# Nanobody variants against a bacterial restriction endonuclease subunit S

The target is a bacterial restriction endonuclease subunit S, possibly a single domain of it: MKNYEPLKKHIRLVDIRNKDLVSTKVLGISIDKSFMPSVANIIGTDLSKYKLISKGKFACNPMHVGRDERLPIALYTEKDPALVSPAYFMFEVIDNSVLLDEYLMMWFRRSEFDRSCWFRTDGSVRGGISWDDICRLEIPIVSIEEQRNIVKSYNIITDRIGLKKQINENLVA

The starting nanobody, numbered sequentially along its chain, is: QVQLQESGGGLVQPGGSLRLSCAASGSSISSYSMGWYRQPPGKQREWVATINMNGKTFYADSVKGRFAISRDNAKNTVYLQMNDLKPEDTAVYYCNAISKTSVSWGQGTQVTVSS

Predicted complex (target, then binder):
């Protein structure tokens, strides 16, 4: 039995900028759902306007979901702060006693999640996804103990493959 | 445009102290956010500390309480006071100067913490 709840109840936007010029490490997010060095030309760009991401925050690039049929979205796990584009949504889980960051990241890796995002853009090549549309998407909220077990099972499978991420919808069933 | 030169590295025993200096030339550091980074052997460069134009300081968790960054704009120099040094602090230490639109790096100074 699954209790589906809207993401709105569990995540919130975070607006922290690099105003103190703490970092110059600009990251993008791949459609494979990992952070990567930014491919954008940042020469001459005002880096104080960039969002400052730290461990435990999520970021996503909402702009091209219609074109890519995927939402580039990832959980930042590194110790050192980094930068993401001001155009990205940066957010966090409201209450980790209810929803684990890693459980949420596994949900974001599912093809069903990307399909739901894409339907919200009507398939348009100009179709970005809005924050409100992300917030309306639903996630199964199971007990925190069950979330830990699901995350543990996912990590065992991923470690055995020894390769890039793998979407494994069976871990949620 | 700003040129940076680190000094003060060396060999020190665990529990010891060192003070690194980063001398700037070509421009005043008063309008720059200044930072220290380090590259341990076989690892990627990692952030250590930042001091902004107003003197506000930021530290990596691994060095909080042991390291202190400071600036002297009149001498155009930034310092890193490193206390209670540990073998894991062994690295090449680099300073940088960050404006809104540019980053400059120094050449680095070696710090080795070994018994």
């Amino acid at each position: 039995m699954k209790n589906y709840e809207p993401l709105k109840k569990h995540i919130r936007l975070v607006d922290i900028r690099n105003k103190d010029l703490v970092s110059t490490k600009v990251l993008g997010i791949s459609i494979d759902k990992s952070f990567m060095p930014s491919v954008a030309n940042i020469i001459g760009t005002d880096l104080s306007k960039y969002k400052l991401i730290s461990k435990g925050k999520f970021a996503c690039n909402p702009m091209h979901v219609g074109r890519d049929e995927r939402l580039p979205i990832a959980l930042y796990t590194e110790k050192d702060p980094a930068l993401v584009s001001p155009a990205y949504f940066m957010f966090e889980v409201i209450d980790n006693s209810v929803l684990l960051d890693e459980y949420l990241m596994m949900w974001f890796r599912r093809s069903e999640f990307d399909r739901s995002c894409w339907f919200r853009t009507d398939g348009s090549v100009r179709g970005g996804i809005s924050w409100d549309d992300i917030c309306r998407l639903e996630i199964p909220i199971v007990s925190i103990e069950e979330q830990r077990n699901i995350v543990k099972s996912y990590n065992i499978i991923t470690d055995r493959i020894g390769l890039k991420k793998q979407i494994n919808e069976n871990l949620v069933a | 445009q700003v040129q940076l030169q680190e000094s003060g590295g060396g060999l020190v025993q665990p529990g010891g102290s060192l003070r690194l200096s980063c001398a700037a030339s070509g421009s005043s550091i008063s309008s720059y956010s200044m930072g220290w980074y380090r590259q341990p052997p076989g690892k990627q460069r990692e952030w250590v500390a930042t001091i902004n134009m107003n003197g506000k300081t930021f530290y990596a968790d691994s060095v909080k309480g042991r390291f202190a960054i400071s600036r002297d704009n009149a001498k155009n120099t930034v310092y890193l006071q490193m206390n209670d040094l540990k073998p894991e602090d062994t690295a090449v230490y680099y300073c940088n100067a960050i404006s809104k639109t540019s980053v400059s790096w120094g050449q680095g100074t070696q710090v080795t913490v070994s018994s």

All structures and effects described here come from a structure prediction model, and no binding was measured.

## The CDR3 edge and Ser33

The first variant combines Ser99His and Lys100Ile, and the model rates it much less likely to bind than the starting design. In the binder's CDR3, Ser99 only grazes the target's Leu21, while Lys100 rests against the target's Asp46 and forms a backbone-to-backbone hydrogen bond with Leu47. The variant has no reliable docked position, so its new contacts cannot be read. Isoleucine keeps the backbone groups but removes a positive charge near an aspartate, a possible cost that cannot be separated from that of the histidine.

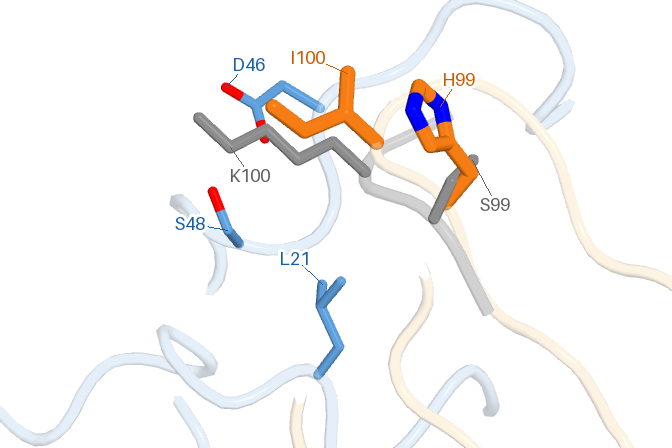
Lys100Ile and Ser99His near the target's Leu21, Asp46 and Ser48, with old side chains in gray, new ones in orange and target residues in blue. In every panel, a dashed line is a polar contact in that particular model; some don't hold up in repeat predictions, and the text doesn't count them.

Ser33Ala with Lys100Leu is far less likely to bind, by the model, than the incumbent, which is still the starting design. The binder's Ser33, in CDR1, lies against the target's Leu21 and hydrogen-bonds to the backbone of Asp20 and Leu21. Alanine has no hydroxyl for such bonds, and leucine offers Asp46 no charge. Either loss could explain why the model cannot place this variant with confidence.

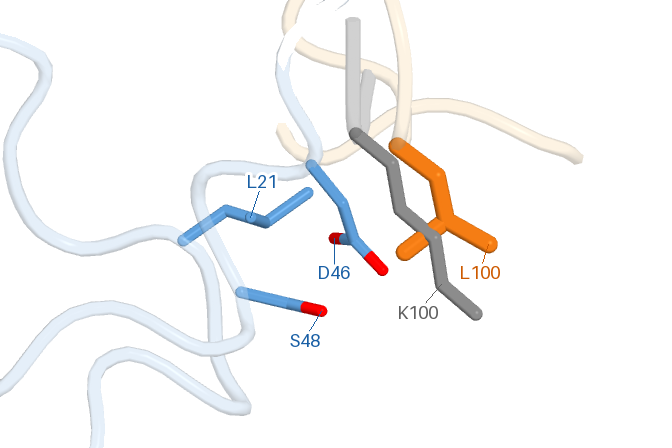
Lys100Leu beside the target's Leu21, Asp46 and Ser48.

## Where CDR2 and CDR3 meet the target's loops

With Phe58Tyr and Thr101Ser, the modelled chance of binding falls steeply. The binder's Phe58, in CDR2, sits against the target's Asp20 and Val22, and Thr101 in CDR3 meets Gly44. Both edits are conservative, one adding a hydroxyl and the other removing a methyl group, yet the docking becomes uncertain. At least one of these sites may need a close steric fit.

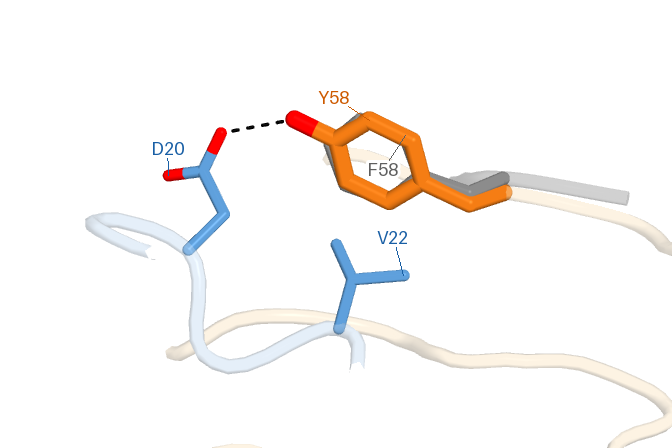
Phe58Tyr with the target's Asp20 and Val22.

Thr50Met and Lys100Arg together leave the nanobody much less likely to bind in the model. Thr50, in the binder's CDR2, lightly brushes the target's Asp20, Leu21 and Val22, and the longer methionine may crowd that loop. Arginine preserves the charge near Asp46 but carries it on a broad, flat group. No dependable complex emerges, so retaining that charge is not enough in this pairing.

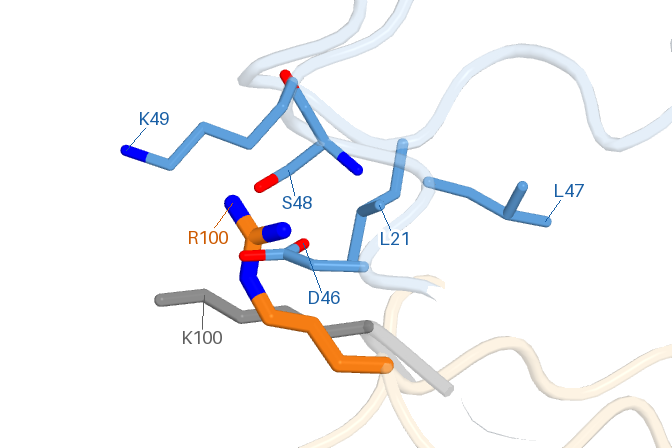
Lys100Arg, overlaid on the earlier design's pose, with the target's Leu21 and Asp46 through Lys49.

The model judges a variant carrying Thr50Tyr and Ser99Tyr far less likely to bind. Both original side chains are small and make only glancing contact with the target loop around Leu21. Aromatic rings could in principle extend those contacts, but the prediction settles on no clear arrangement. A light contact need not mean that there is room for a ring.

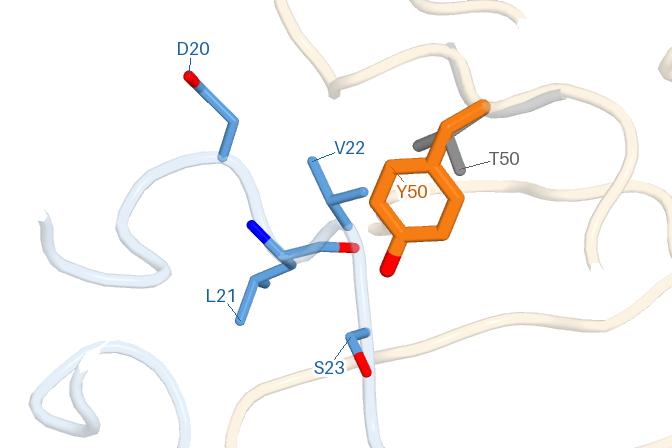
Thr50Tyr, superimposed on the earlier design's pose, beside the target's Asp20 through Ser23.

## The rim of CDR1 and CDR2

Ile29Val plus Asn54Gly makes binding much less likely, according to the model. Neither the binder's Ile29 in CDR1 nor its Asn54 in CDR2 touches the target consistently, so contacts do not explain why the variant loses a well-defined pose. A smaller side chain at 29 or a freer backbone at 54 might alter the nanobody's own loops.

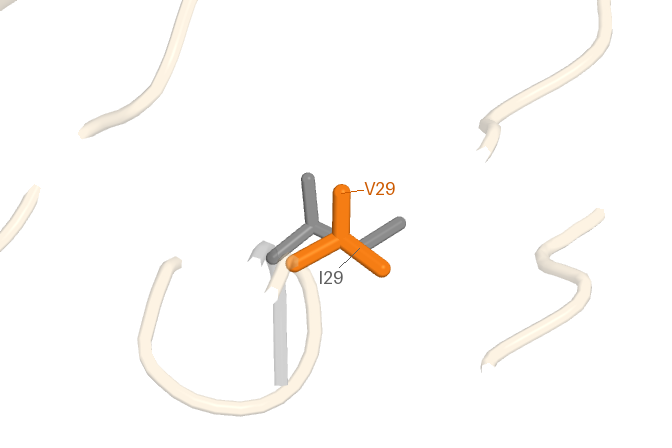
Ile29Val, with no target residue near enough to be drawn.

## The face over the target's Asp20 loop and Asp46

For Ser33Asp with Lys100Arg, the predicted likelihood of binding is far below the incumbent's. Aspartate replaces the binder's hydroxyl with a carboxylate that normally cannot donate hydrogen bonds, and it brings negative charge close to the target's Asp20. The model finds no convincing placement. Unfavorable chemistry at 33 is a plausible cause, although the arginine near Asp46 may contribute as well.

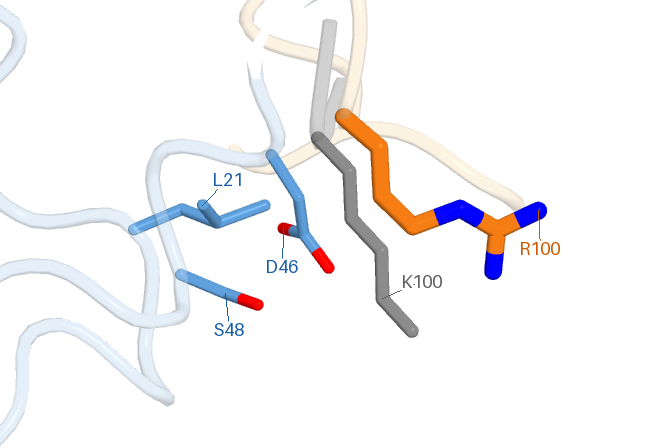
Lys100Arg, mapped onto the earlier design's pose, near the target's Leu21, Asp46 and Ser48.

Pairing Thr50Gly with Phe58Tyr gives a design that the model considers much less likely to bind. Glycine removes the side chain that skims the target's Asp20, Leu21 and Val22, while tyrosine adds a polar tip to the neighboring ring. The binding geometry is again unresolved. Both variants containing Tyr58 fare poorly, which casts suspicion on that edit without isolating it.

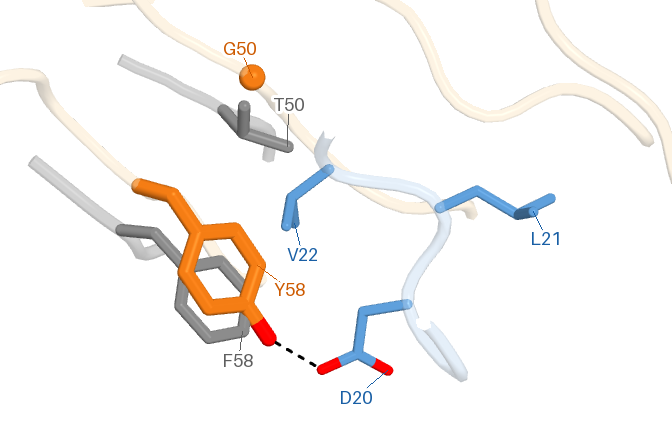
Phe58Tyr and Thr50Gly next to the target's Asp20, Leu21 and Val22.

Ser33Lys and Phe58Arg sharply reduce the computed likelihood of binding. Both put positive charge near the target's Asp20, which looks complementary, but they give up Ser33's short reach to the target backbone and Phe58's nonpolar face against Val22. The model cannot dock the result reliably, suggesting that nearby opposite charge does not compensate for a poorer fit.

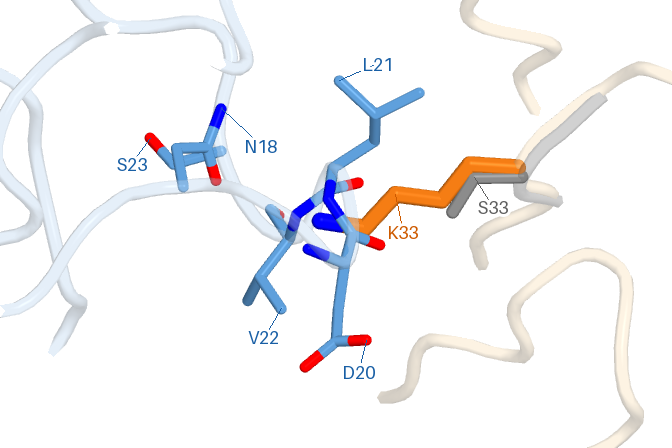
Ser33Lys, laid over the earlier design's pose, with the target's Asn18 and Asp20 through Ser23.

The variant with Ser33Asn and Lys100Glu is, by the model, far less likely to bind. Asparagine can form hydrogen bonds, but its amide reaches farther than serine's hydroxyl and may miss the backbone of the target's Asp20 and Leu21. Glutamate reverses the charge beside Asp46 and could repel it. With no trustworthy complex to inspect, both explanations remain inferences.

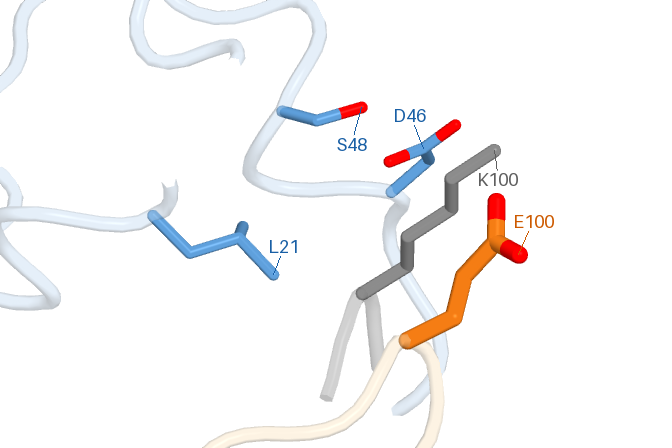
Lys100Glu, set in the earlier design's pose, with the target's Leu21, Asp46 and Ser48.

## Positions 52 and 54 and the CDR3 flank

Asn52Ser with Ser99Lys is more likely to bind, by the model, and becomes the incumbent. In the binder's CDR2, Asn52 hydrogen-bonds to the target's Asp20, whereas Ser52 sits against that residue without the bond. Lys99 only grazes Leu21, as the serine did. The pair thus gains despite losing a hydrogen bond. The shorter side chain may let CDR2 settle more comfortably, or the lysine may suit the acidic residues at this site, but neither edit is tested alone.

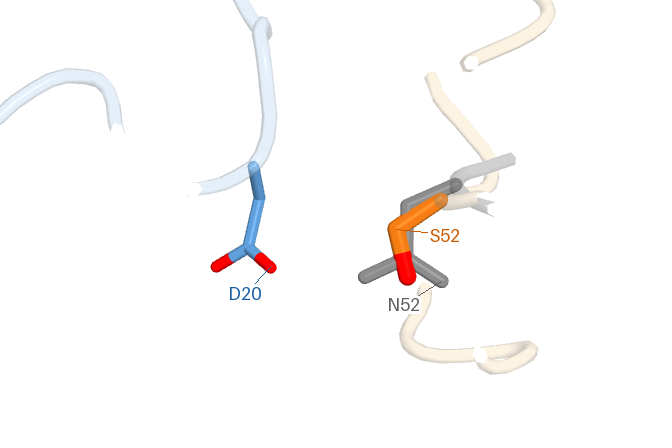
Asn52Ser beside the target's Asp20.

Adding Asn54Lys and Ser102Gly makes the nanobody much more likely to bind in the model, and both edits are carried forward with Ser52 and Lys99. Neither position holds a consistent contact with the target, before or after. Elsewhere, the binder's Val103 loosens its contact with the target's Thr24. The contacts therefore do not account for the gain. Longer-range attraction from the lysine or an easier CDR3 turn through the glycine is possible.

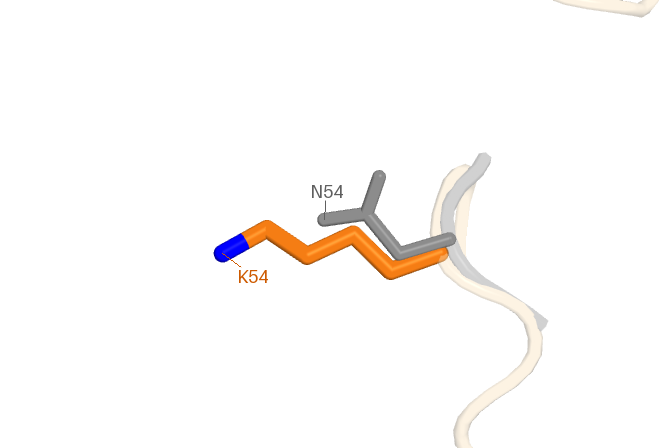
Asn54Lys, which has no target residue within drawing distance.

## The surface facing the target's Asp20 through Thr24

Against this incumbent, Thr50Gly with Ile98Tyr is far less likely to bind according to the model. The binder's Thr50 now rests against the target's Val22, and Ile98 in CDR3 lies against Leu21 and Thr24. Glycine strips away the first contact, while tyrosine substitutes a long ring for a compact, branched side chain. The pose becomes uncertain, perhaps through a gap at one site or crowding at the other.

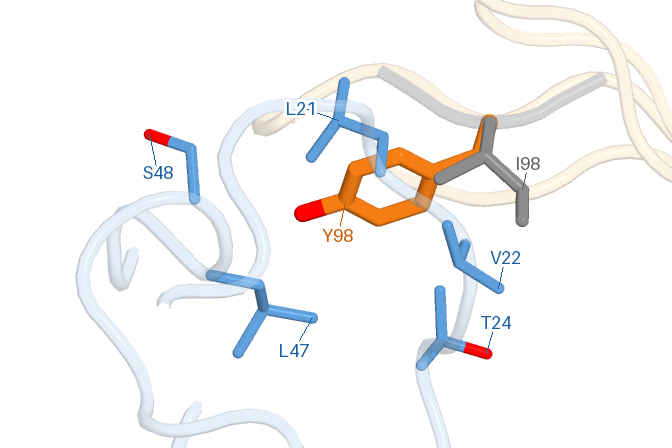
Ile98Tyr, overlaid on the earlier design's pose, with the target's Leu21, Val22, Thr24, Leu47 and Ser48.

A large drop in the modelled chance of binding follows Thr50Val and Ser52Lys. Valine nearly matches threonine's shape and might suit the target's Val22, though it lacks the hydroxyl. Lysine offers Asp20 an opposite charge but needs much more space than serine. No credible docking results, and crowding at the binder's position 52 is one possible reason.

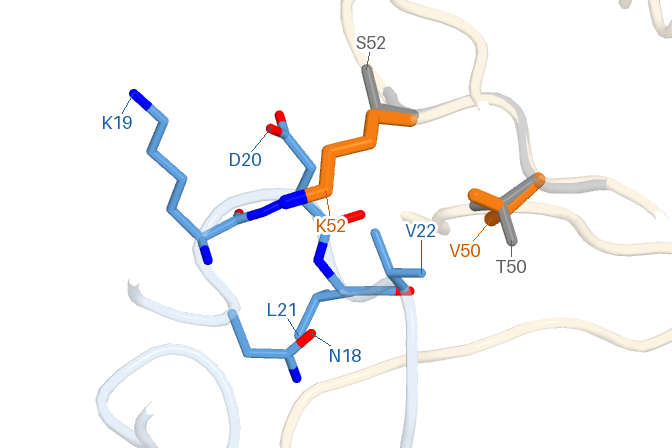
Ser52Lys and Thr50Val, superimposed on the earlier design's pose, along the target's Asn18 through Val22.

When Ser33Asp is combined with Ser52Val, the model finds binding much less likely. Both of the binder's serines contact the target's Asp20. The edits confront that acidic residue with a like charge and a branched nonpolar group, and they put Ser33's hydrogen bonds to the target backbone at risk. The model is left unsure where the nanobody sits.

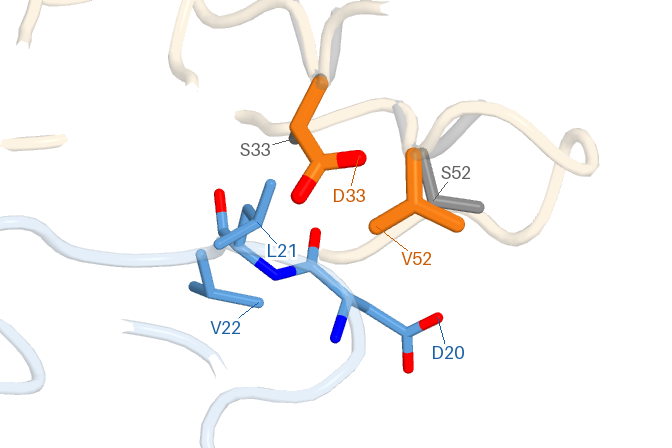
Ser33Asp and Ser52Val, mapped onto the earlier design's pose, facing the target's Asp20, Leu21 and Val22.

Ser52Ala together with Val103Asp is rated far less likely to bind by the model. Alanine is small but gives up the binder's hydroxyl beside the target's Asp20, and aspartate adds a charge where Val103 just reaches Thr24. The complex is again poorly defined. Small size at 52 does not secure this pairing, although the cost could equally come from CDR3.

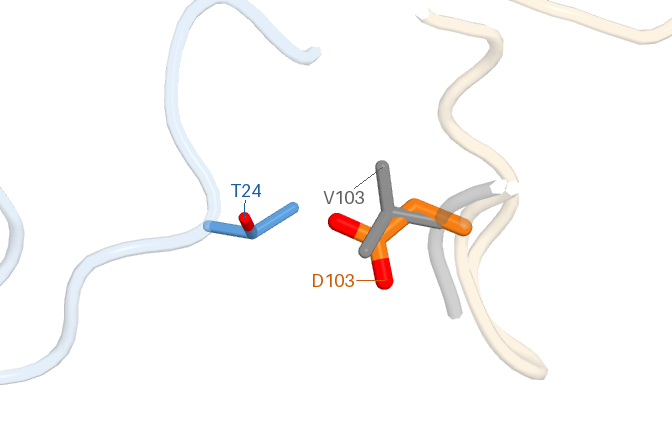
Val103Asp, laid over the earlier design's pose, near the target's Thr24.

The model puts Ser33Arg with Ser52Thr far behind the incumbent in likelihood of binding. Threonine retains a hydroxyl next to the target's Asp20 but adds a methyl group. Arginine is much longer than the serine that hydrogen-bonds to the backbone of Asp20 and Leu21. The lack of a settled pose is consistent with little spare room over this loop, without showing which edit matters more.

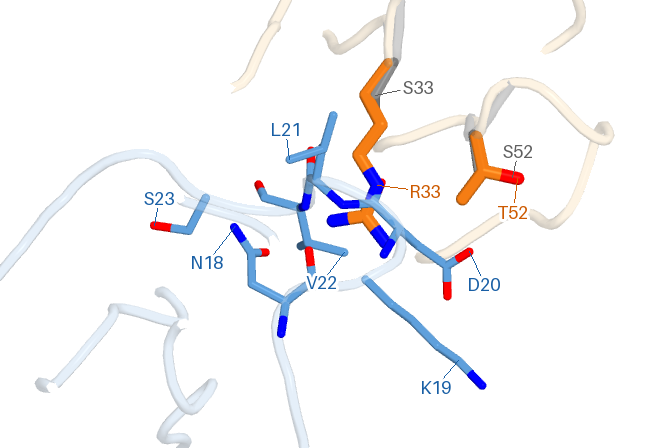
Ser33Arg and Ser52Thr, set in the earlier design's pose, with the target's Asn18 through Ser23.

## The margins near the target's Asp20 and Asp46

With Lys56Arg and Lys100Phe, the design is much less likely to bind, by the model. The binder's Lys56, in CDR2, makes only slight contact with the target's Asp20, and arginine conserves its charge. Phenylalanine is the greater chemical change, placing a rigid, uncharged ring by Asp46, where it might also disturb the backbone hydrogen bond to Leu47. The prediction yields no reliable complex in which to check this.

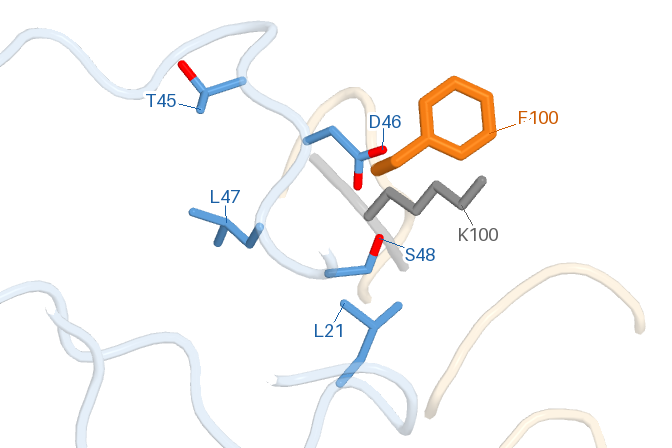
Lys100Phe among the target's Leu21 and Thr45 through Ser48.

## The interface as a whole

The best design overall carries Asn52Ser, Asn54Lys, Ser99Lys and Ser102Gly. By the model it is far more likely to bind than the starting nanobody, although its interface is predicted with only moderate confidence.

Its sequence is: QVQLQESGGGLVQPGGSLRLSCAASGSSISSYSMGWYRQPPGKQREWVATISMKGKTFYADSVKGRFAISRDNAKNTVYLQMNDLKPEDTAVYYCNAIKKTGVSWGQGTQVTVSS

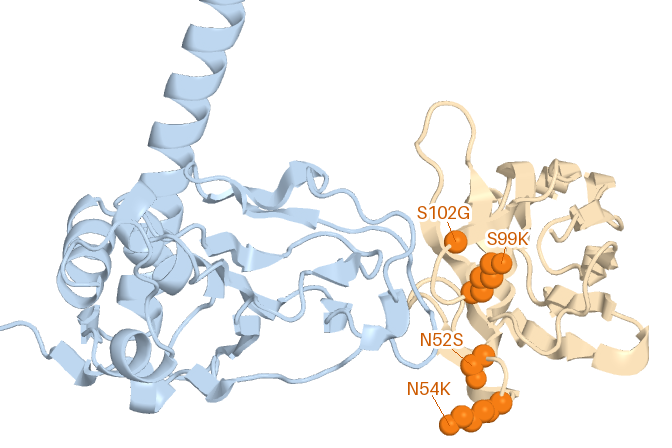
The whole final complex, with the target in pale blue, the binder in pale orange and the side chains that differ from the start as orange spheres.

The predictions favor a close fit to the target loop from Asp20 to Thr24. On the binder, that means small hydroxyl side chains at Ser33, which hydrogen-bonds to the target backbone, and at Ser52, beside Asp20. Thr50 and the nonpolar ring of Phe58 cover Val22, and the branched Ile98 meets Leu21 and Thr24. Framework residue Trp47, never edited, lays its large ring against the target's Val22, Asp80 and Pro81 and forms a backbone hydrogen bond to Asp80. At the CDR3 edge, the model favors a flexible, positive Lys100 against the target's Asp46, with its backbone bonded to Leu47, and a compact Thr101 against Gly44.

The predictions argue against bulky or charged residues at the binder's positions 33 and 52, acidic residues facing the target's aspartates, and replacement of Thr50, Phe58 or Lys100, even with close relatives. Because every edit comes paired with another, these preferences are tentative for any one position. The favored changes keep the main contacts in place, with a smaller side chain at 52 and, at the periphery, lysines at 54 and 99 and a glycine at 102.